Designing a minibinder for a phage tail assembly chaperone

The target is a phage tail assembly chaperone from Methylomagnum ishizawai.

Target sequence: MPETTLSIGAVDFAFTVDHTAINTFLNDTTPADKIGPAFNFVMGCVAPDQKAALKNALTSGGEIKGILALQVAGTLVEEGADTVKVAVKKPKPKPSA

Starting binder: MSEFDNYSEAEQAEILQEEAADLGGMSRSELLEKMIDILEFMLELIYKEVRENEGSMSEEKRKQLEEDAADTKRRIARYRKLLAQ

Modelled complex:
């Protein structure tokens, strides 16, 4: 099961990175708007029971923390490739148990 | 930051090649270009945040943003190097 765990604001979030979601994210970005696509992407990948907590971590006063949303999104794209490689070369342990 | 950062350049190139193939035949160059574009956008957001909040920003927040910018520049340079291969 291809999960990626990221620590955001001292909370560990579990993400399942769907390659269709990565493709949507990369193709939805424009010169004018990369924050919205990034936010939608990471919210779509996070464990369903953690959606509210992630939304709170990525927003302030109803506004998306753009830098953080993009950092998480970019990391998930990188880790998505690593998930495929881990399944072939080395298993990725789940840090939370 | 991520396990990806711990791989060698050759391993990073192989990882991105495999991810691009999984994304429906996107070339490694196309994936790298899209990632660079995102990182450059993020870098500009970091600089803007510092400029717009200079007078009200805590020292801790400023140091964090400076570290984020440095890391982002390093990632851009790494991806550009991979793109040139």
């Amino acid at each position: 099961m291809p999960e990626t765990t990221l620590s955001i604001g001292a909370v560990d979030f579990a993400f399942t990175v769907d390659h269709t979601a990565i493709n949507t994210f990369l193709n939805d970005t424009t010169p004018a708007d990369k924050i919205g696509p990034a936010f939608n992407f990471v919210m779509g990948c996070v464990a369903p029971d953690q959606k509210a907590a992630l939304k709170n971590a990525l927003t302030s006063g109803g506004e998306i923390k753009g830098i953080l949303a993009l950092q998480v999104a970019g990391t998930l794209v990188e880790e998505g490739a690593d998930t495929v490689k881990v399944a072939v070369k080395k298993p990725k342990p789940k840090p939370s148990a | 930051m991520s396990e990806f950062d711990n791989y060698s350049e050759a391993e990073q190139a192989e990882i991105l090649q495999e991810e691009a193939a999984d994304l429906g035949g996107m070339s490694r160059s196309e994936l790298l270009e899209k990632m660079i574009d995102i990182l450059e956008f993020m870098l500009e957001l970091i600089y803007k945040e510092v400029r717009e909040n200079e007078g009200s920003m805590s020292e801790e927040k400023r140091k964090q943003l400076e570290e984020d910018a440095a890391d982002t520049k390093r990632r851009i340079a790494r991806y550009r190097k991979l793109l040139a291969q």

All structures and binding effects here are computed predictions, not experimental measurements.

The first candidate makes two changes to the starting binder, our initial running best: Tyr7Trp and Asp37Tyr. Tyr7, in helix 1, hydrogen-bonds to target Asp82, and Asp37, in helix 2, forms a salt bridge with target Lys34. Predicted binding is greatly reduced. Trp7 finds no steady partner, while Tyr37 lies against target Thr29, Pro31 and Lys34, hydrogen-bonding to the lysine. That added packing may be poor compensation for the lost charge pair.

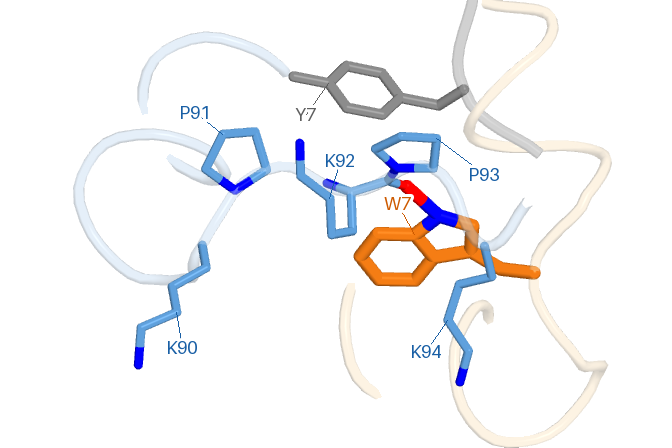
Tyr7Trp near target Lys90 to Lys94, with the old binder laid onto the new pose, the old side chain gray, the new one orange and target residues blue. These views use one predicted model apiece and draw its polar contacts as dashes; the text follows the consensus of the predictions, so the two can differ.

Next come Leu45Val and Ile46Trp in helix 2. Both original residues touch target Ile67, and Leu45 also reaches target Ile35. With these changes, predicted affinity falls sharply. Both replacements still meet Ile67, but Val45 loses Ile35, and binder Met26 loses target Leu26. Valine is probably too short to span the two isoleucines, though the bulky tryptophan may share the blame.

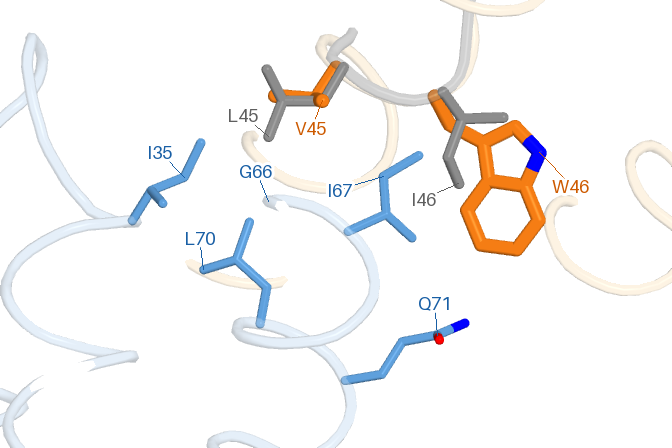
Leu45Val and Ile46Trp beside target Ile35, Ile67, Leu70 and Gln71.

Another candidate combines Asp5Glu and Asp68Asn. Asp5 sits near the similarly charged target Glu78, and Asp68, in helix 3, grazes target Gln71. This variant's predicted affinity stays about level with the running best, which is retained. Glu5 keeps the like-charge pairing and Asn68 remains marginal, so little changes chemically. Binder Ser2 gains a hydrogen bond to target Glu79, while binder Met26 loses target Leu26.

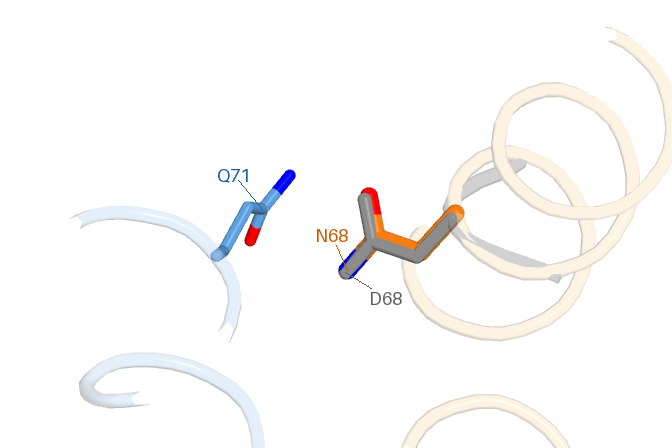
Asp68Asn beside target Gln71.

Glu3Asp, Glu14Leu, Asp37Asn and Glu49Tyr arrive together. Glu3 lies near the acidic target residues Glu79 and Asp82, Glu14 has no steady partner, Asp37 pairs with target Lys34, and Glu49 brushes target Ile67. Put simply, this binder is predicted to stick far less tightly. Positions 3, 14 and 49 keep their former relationships, but neutral Asn37 only skims Lys34. The missing salt bridge is again a suspect.

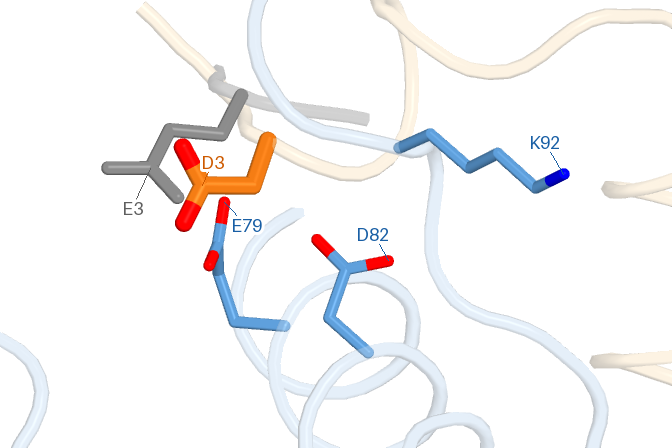
Glu3Asp near target Glu79, Asp82 and Lys92.

The next changes are Glu14Lys, away from the interface, and Lys34Leu, where the binder's lysine rests on target Leu26. The modelled interaction is undermined. Leu34 touches target Phe25, Leu26 and Val77, and the binder shifts, gaining contacts elsewhere, while Lys14 remains unengaged. The contacts do not explain the decline, a reminder that more of them need not mean a better design.

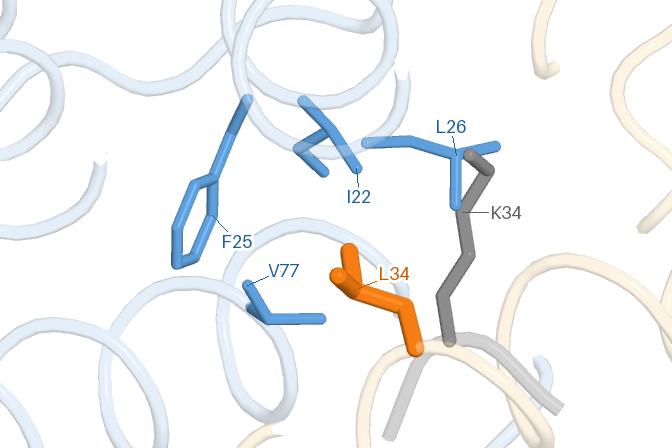
Lys34Leu near target Ile22, Phe25, Leu26 and Val77, with the old binder laid onto the new pose.

Phe4Trp is now paired with Asp37Tyr. Phe4 rests against target Glu78, and Asp37 supplies the salt bridge to target Lys34. Computed binding after these changes is much reduced. Trp4 still meets Glu78, and Tyr37 lies on target Thr29 and Lys34. Three different candidates have now lost heavily without Asp37, suggesting that its charge matters, although none changes it alone.

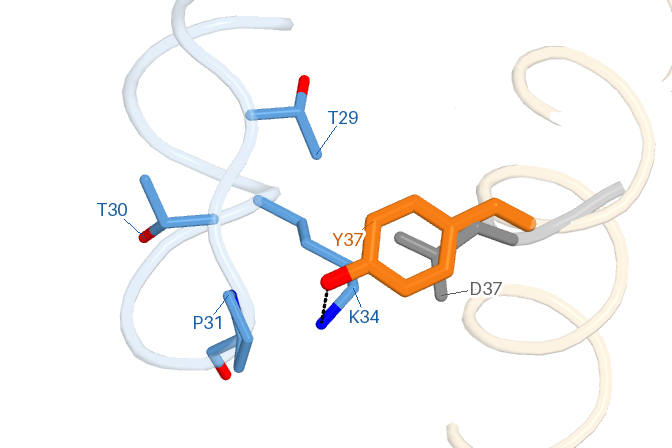
Asp37Tyr beside target Thr29, Thr30, Pro31 and Lys34.

Glu14Asp alters a residue with no steady contact, and Leu45His replaces the leucine spanning target Ile35 and Ile67. With this pair, predicted affinity falls. His45 reaches both isoleucines and target Gly66, while Asp14 stays out of contact. A polar ring probably suits this greasy patch less well than leucine does.

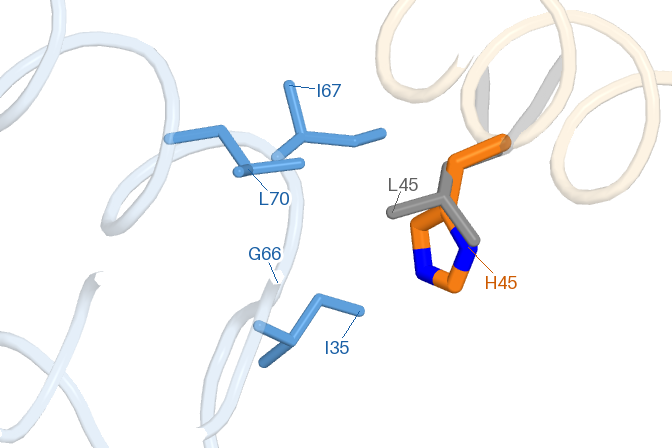
Leu45His among target Ile35, Gly66, Ile67 and Leu70.

The following candidate carries Glu18Lys, Asp22Glu, Ile46Leu and Asp68Tyr. Glu18 has no steady partner, Asp22 touches target His19, Ile46 touches target Ile67, and Asp68 grazes target Gln71. Its predicted affinity sinks below the running best. Lys18 reaches target Val84, Glu22 adds a hydrogen bond to His19, Leu46 keeps Ile67, and Tyr68 still hardly meets Gln71. Nothing in these contacts accounts for the loss.

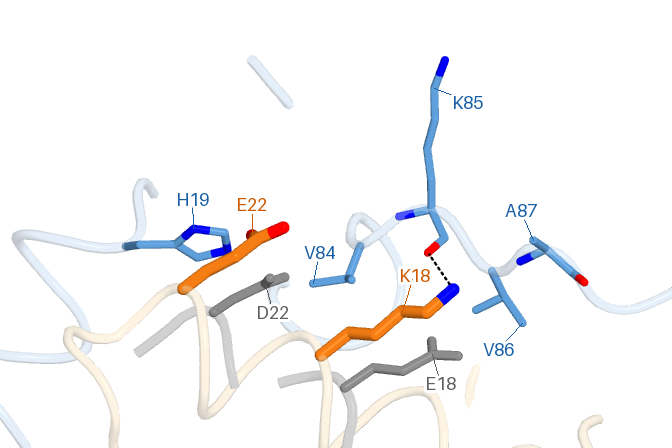
Asp22Glu and Glu18Lys near target His19 and Val84 to Ala87.

Now consider Gly24Glu, Arg28Lys, Phe41Tyr and Thr72Asn. Of the original residues, only Phe41 steadily engages the target, lying against its Lys34, Ile35 and Leu70. These changes are predicted to make the binder stick more tightly, and all four enter the running best. Tyr41 keeps the same partners, Glu24 brushes target Asn23, and the other two make no steady contact. Tyrosine preserves the ring while adding a hydroxyl that may suit a partly polar site, but no single change can take the credit.

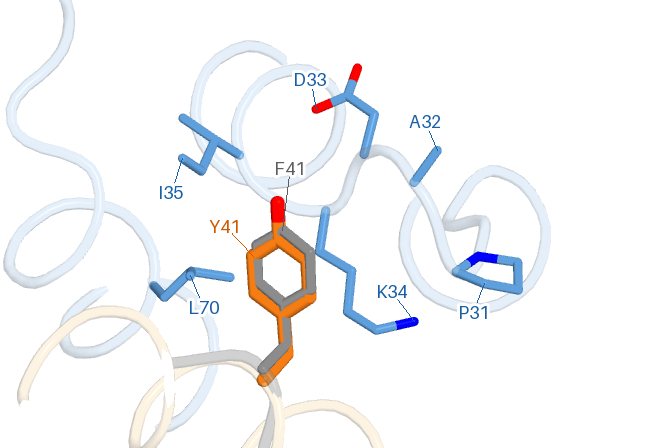
Phe41Tyr beside target Pro31 to Ile35 and Leu70.

On this new background come Phe4Val and Glu49Gly. Phe4 now only skims target Glu78 and Glu79, and Glu49 grazes target Ile67. The predicted interaction is severely undermined. Neither replacement holds a contact, and the binder repositions. The lost contacts were light, so the cause may lie partly within the binder, where glycine could destabilize helix 2.

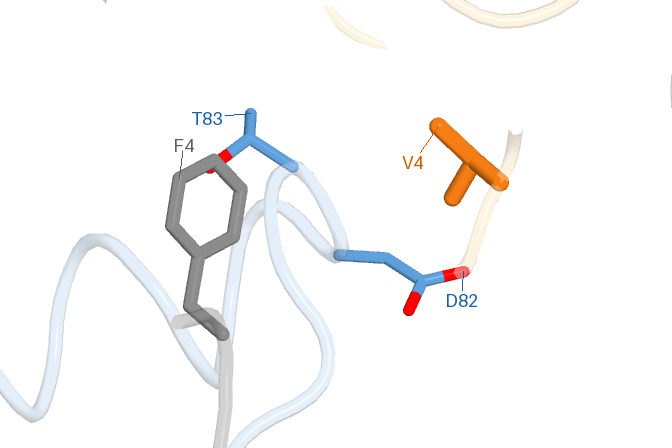
Phe4Val near target Asp82 and Thr83, with the old binder laid onto the new pose.

Phe4Tyr and Glu49Gln revisit those lightly touching positions, alongside Glu14Asn, off the interface, and Asp22Trp, where aspartate meets target His19. Predicted binding is reduced. Tyr4 and Asn14 have no steady partners, Trp22 lies on His19, and Gln49 still grazes target Ile67. The binder moves and picks up target Thr83, Val84 and Ala87, leaving the decline without an evident cause.

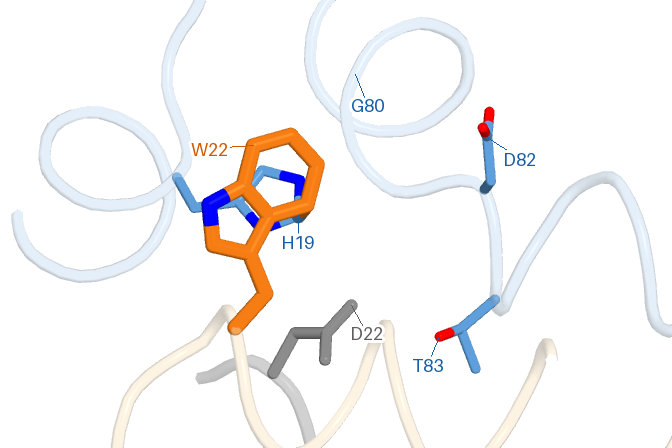
Asp22Trp near target His19, Gly80, Asp82 and Thr83.

Next are Phe4Leu, Asp5Pro, Lys34Met and Leu45Phe. Phe4 and Asp5 sit by target Glu78, binder Lys34 rests on target Leu26, and Leu45 spans target Ile35 and Ile67. With these changes, computed affinity drops steeply. No reliable binding arrangement emerges, so new contacts cannot be assigned. Proline might disturb helix 1, or phenylalanine might crowd the isoleucines.

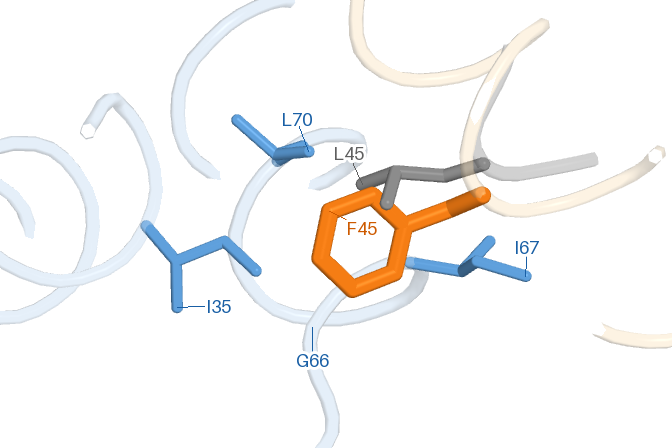
Leu45Phe near target Ile35, Gly66, Ile67 and Leu70.

Met42Leu is then combined with Asp68Tyr. Met42, in helix 2, lies against target Leu70 and Gln71, and Asp68 now hydrogen-bonds to that glutamine. Predicted affinity rises above the running best, and both changes are carried forward. Leu42 adds target Ile67 to methionine's partners, and Tyr68 covers Ile67 and Gln71. As the binder shifts, its Leu65 also reaches Ile67, its Met35 meets target Leu26, and its Ile38 meets target Thr29. Enclosing Ile67 in nonpolar surface is a plausible reason. Tyr68 appeared earlier in a losing candidate, so its value may depend on its neighbours.

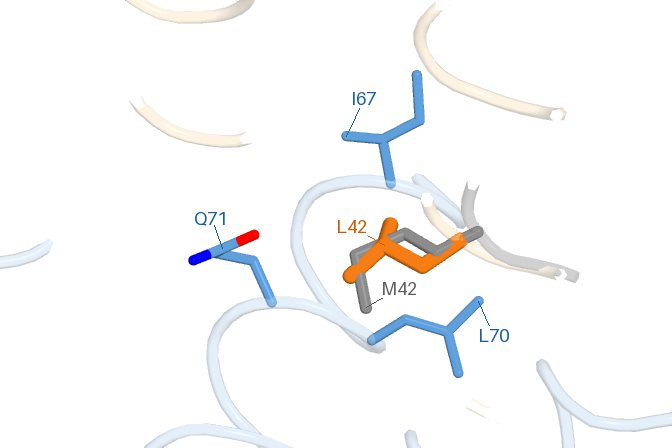
Met42Leu beside target Ile67, Leu70 and Gln71.

In the updated running best, Phe4 rests on target Lys85 and Glu49 on target Ile67. The next candidate changes them with Phe4Asp and Glu49Ile. It is predicted to stick much less tightly. Asp4 has no steady contact, Ile49 keeps Ile67, and the binder shifts. Losing the ring at position 4 may be costly, and a greasier residue at 49 evidently does not make up the deficit.

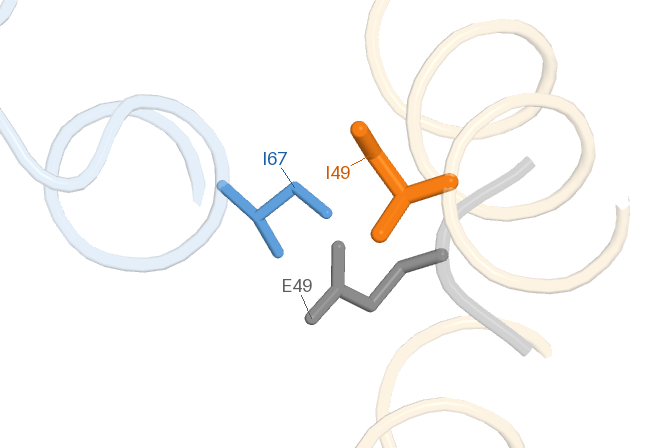
Glu49Ile beside target Ile67.

Phe4Asp returns with Leu42Met, replacing the ring on target Lys85 and the leucine on target Ile67, Leu70 and Gln71. The modelled interaction is badly undermined. The binder moves, Asp4 again lacks a partner, and Met42 loses Ile67. This fits a preference for leucine at 42, but Phe4Asp is common to both recent losses and could explain much of each.

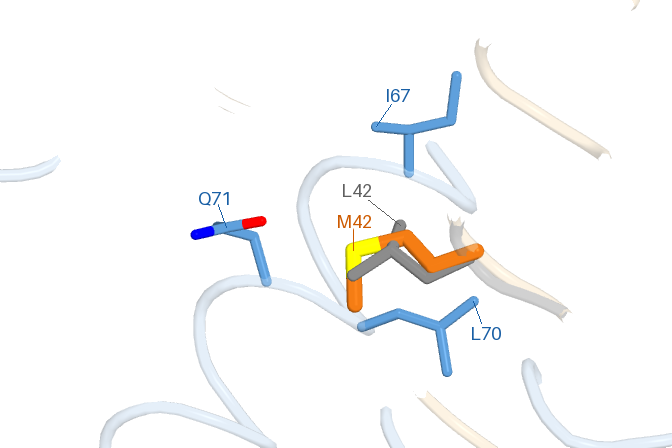
Leu42Met beside target Ile67, Leu70 and Gln71.

Leu23Ile and Glu49Pro alter residues touching target His19 and Ile67, respectively. Predicted binding is sharply reduced. Ile23 adds target Ile22 and Asn23, but Pro49 loses contact. The binder shifts and gives up the recently gained contacts of its Met35, Ile38 and Leu65. Proline lacks the backbone hydrogen that a helix needs, so it may distort helix 2.

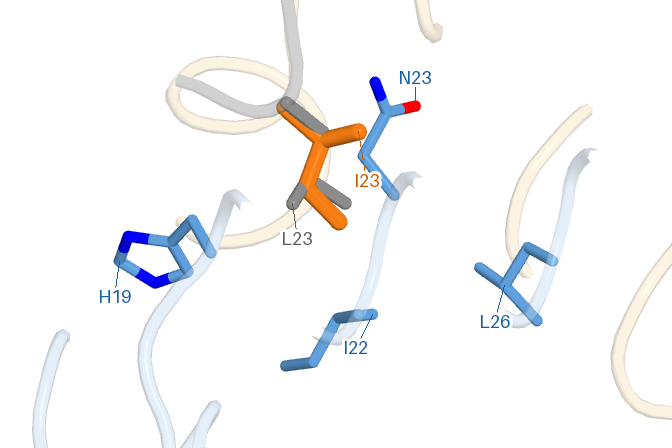
Leu23Ile beside target His19, Ile22, Asn23 and Leu26.

Another candidate brings Phe4Gln, Lys34Leu, Ile38Phe and Arg78Asp. Phe4 touches target Lys85, binder Lys34 touches target Leu26, Ile38 meets target Phe25, Thr29 and Lys34, and Arg78 forms a salt bridge with target Glu78. With these changes, expected affinity falls. Gln4 and Asp78 disengage, Leu34 keeps Leu26, and Phe38 trades Thr29 for target Leu70 and Gly74. The binder shifts, and its Leu45 loses target Ile67. The broken salt bridge and displaced packing could both contribute.

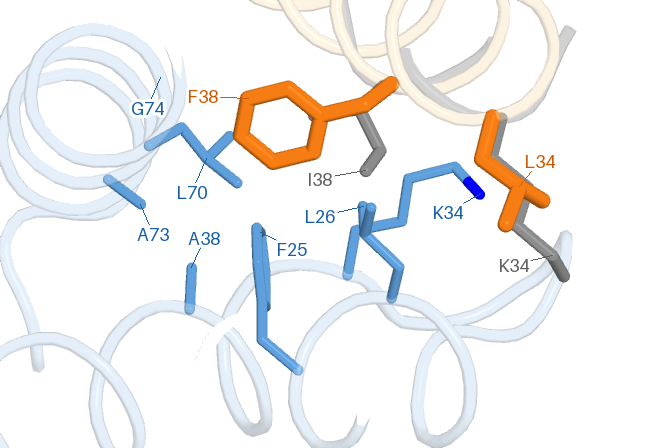
Ile38Phe and Lys34Leu near target Phe25, Leu26, Lys34, Leu70 and Gly74.

Tyr7Gln and Asp71Glu change two binder residues that currently have no steady target contact. This variant's predicted affinity climbs above the running best, and both changes are kept. Gln7 stays unengaged, while Glu71, in helix 3, hydrogen-bonds to target Gln71. The binder shifts, its Met26 gaining target Asn23 and its Leu23 releasing target His19. Glutamate's extra reach is a likely help, though the two changes are not tested separately.

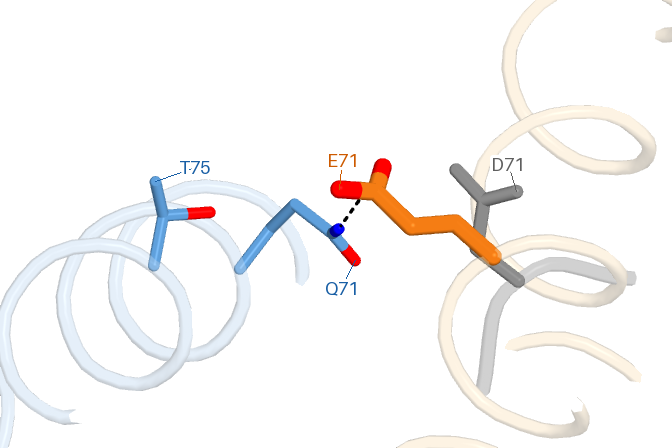
Asp71Glu near target Gln71 and Thr75.

That candidate is the best overall, with a confidently modelled interface and far better predicted binding than the start. It carries Tyr7Gln, Gly24Glu, Arg28Lys, Phe41Tyr, Met42Leu, Asp68Tyr, Asp71Glu and Thr72Asn.

Final binder: MSEFDNQSEAEQAEILQEEAADLEGMSKSELLEKMIDILEYLLELIYKEVRENEGSMSEEKRKQLEEYAAENKRRIARYRKLLAQ

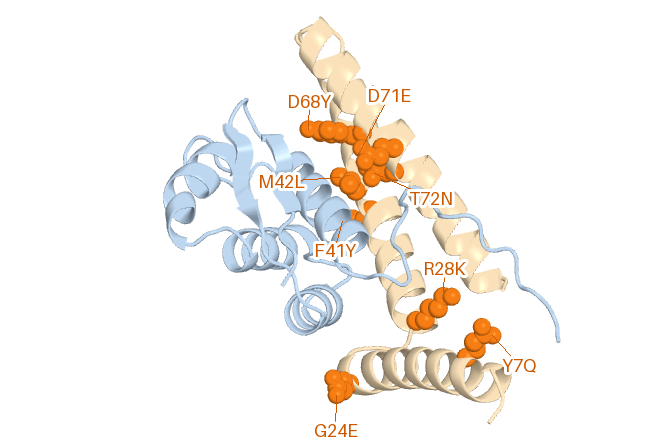
The final complex, with the target pale blue, the binder pale orange and side chains that differ from the start shown as orange spheres.

The predictions favor a binder whose helices 2 and 3 cover target Ile35, Ile67 and Leu70 with well-fitted nonpolar surface. That means a tyrosine ring at 41, leucines at 42 and 45, and Ile46, Leu65 and Tyr68 around target Ile67. Binder Met26, Leu31, Met35 and Ile38 extend the packing across target Phe25, Leu26 and Val77.

At the edges, the predictions favor complementary polar groups: an acid at binder position 37 for target Lys34, arginines at 75 and 78 for target Glu78, and Glu71 and Asn72 to hydrogen-bond with target Gln71.

They disfavor neutralizing Asp37, reversing the charge of Arg78, putting a smaller, polar or bulkier residue in place of Leu45, and introducing glycine or proline at 49. Every candidate replacing binder Phe4, Lys34 or Glu49 also loses ground, even where the contact looks minor. Because changes always come in groups, these preferences are inferences from recurring patterns rather than isolated effects.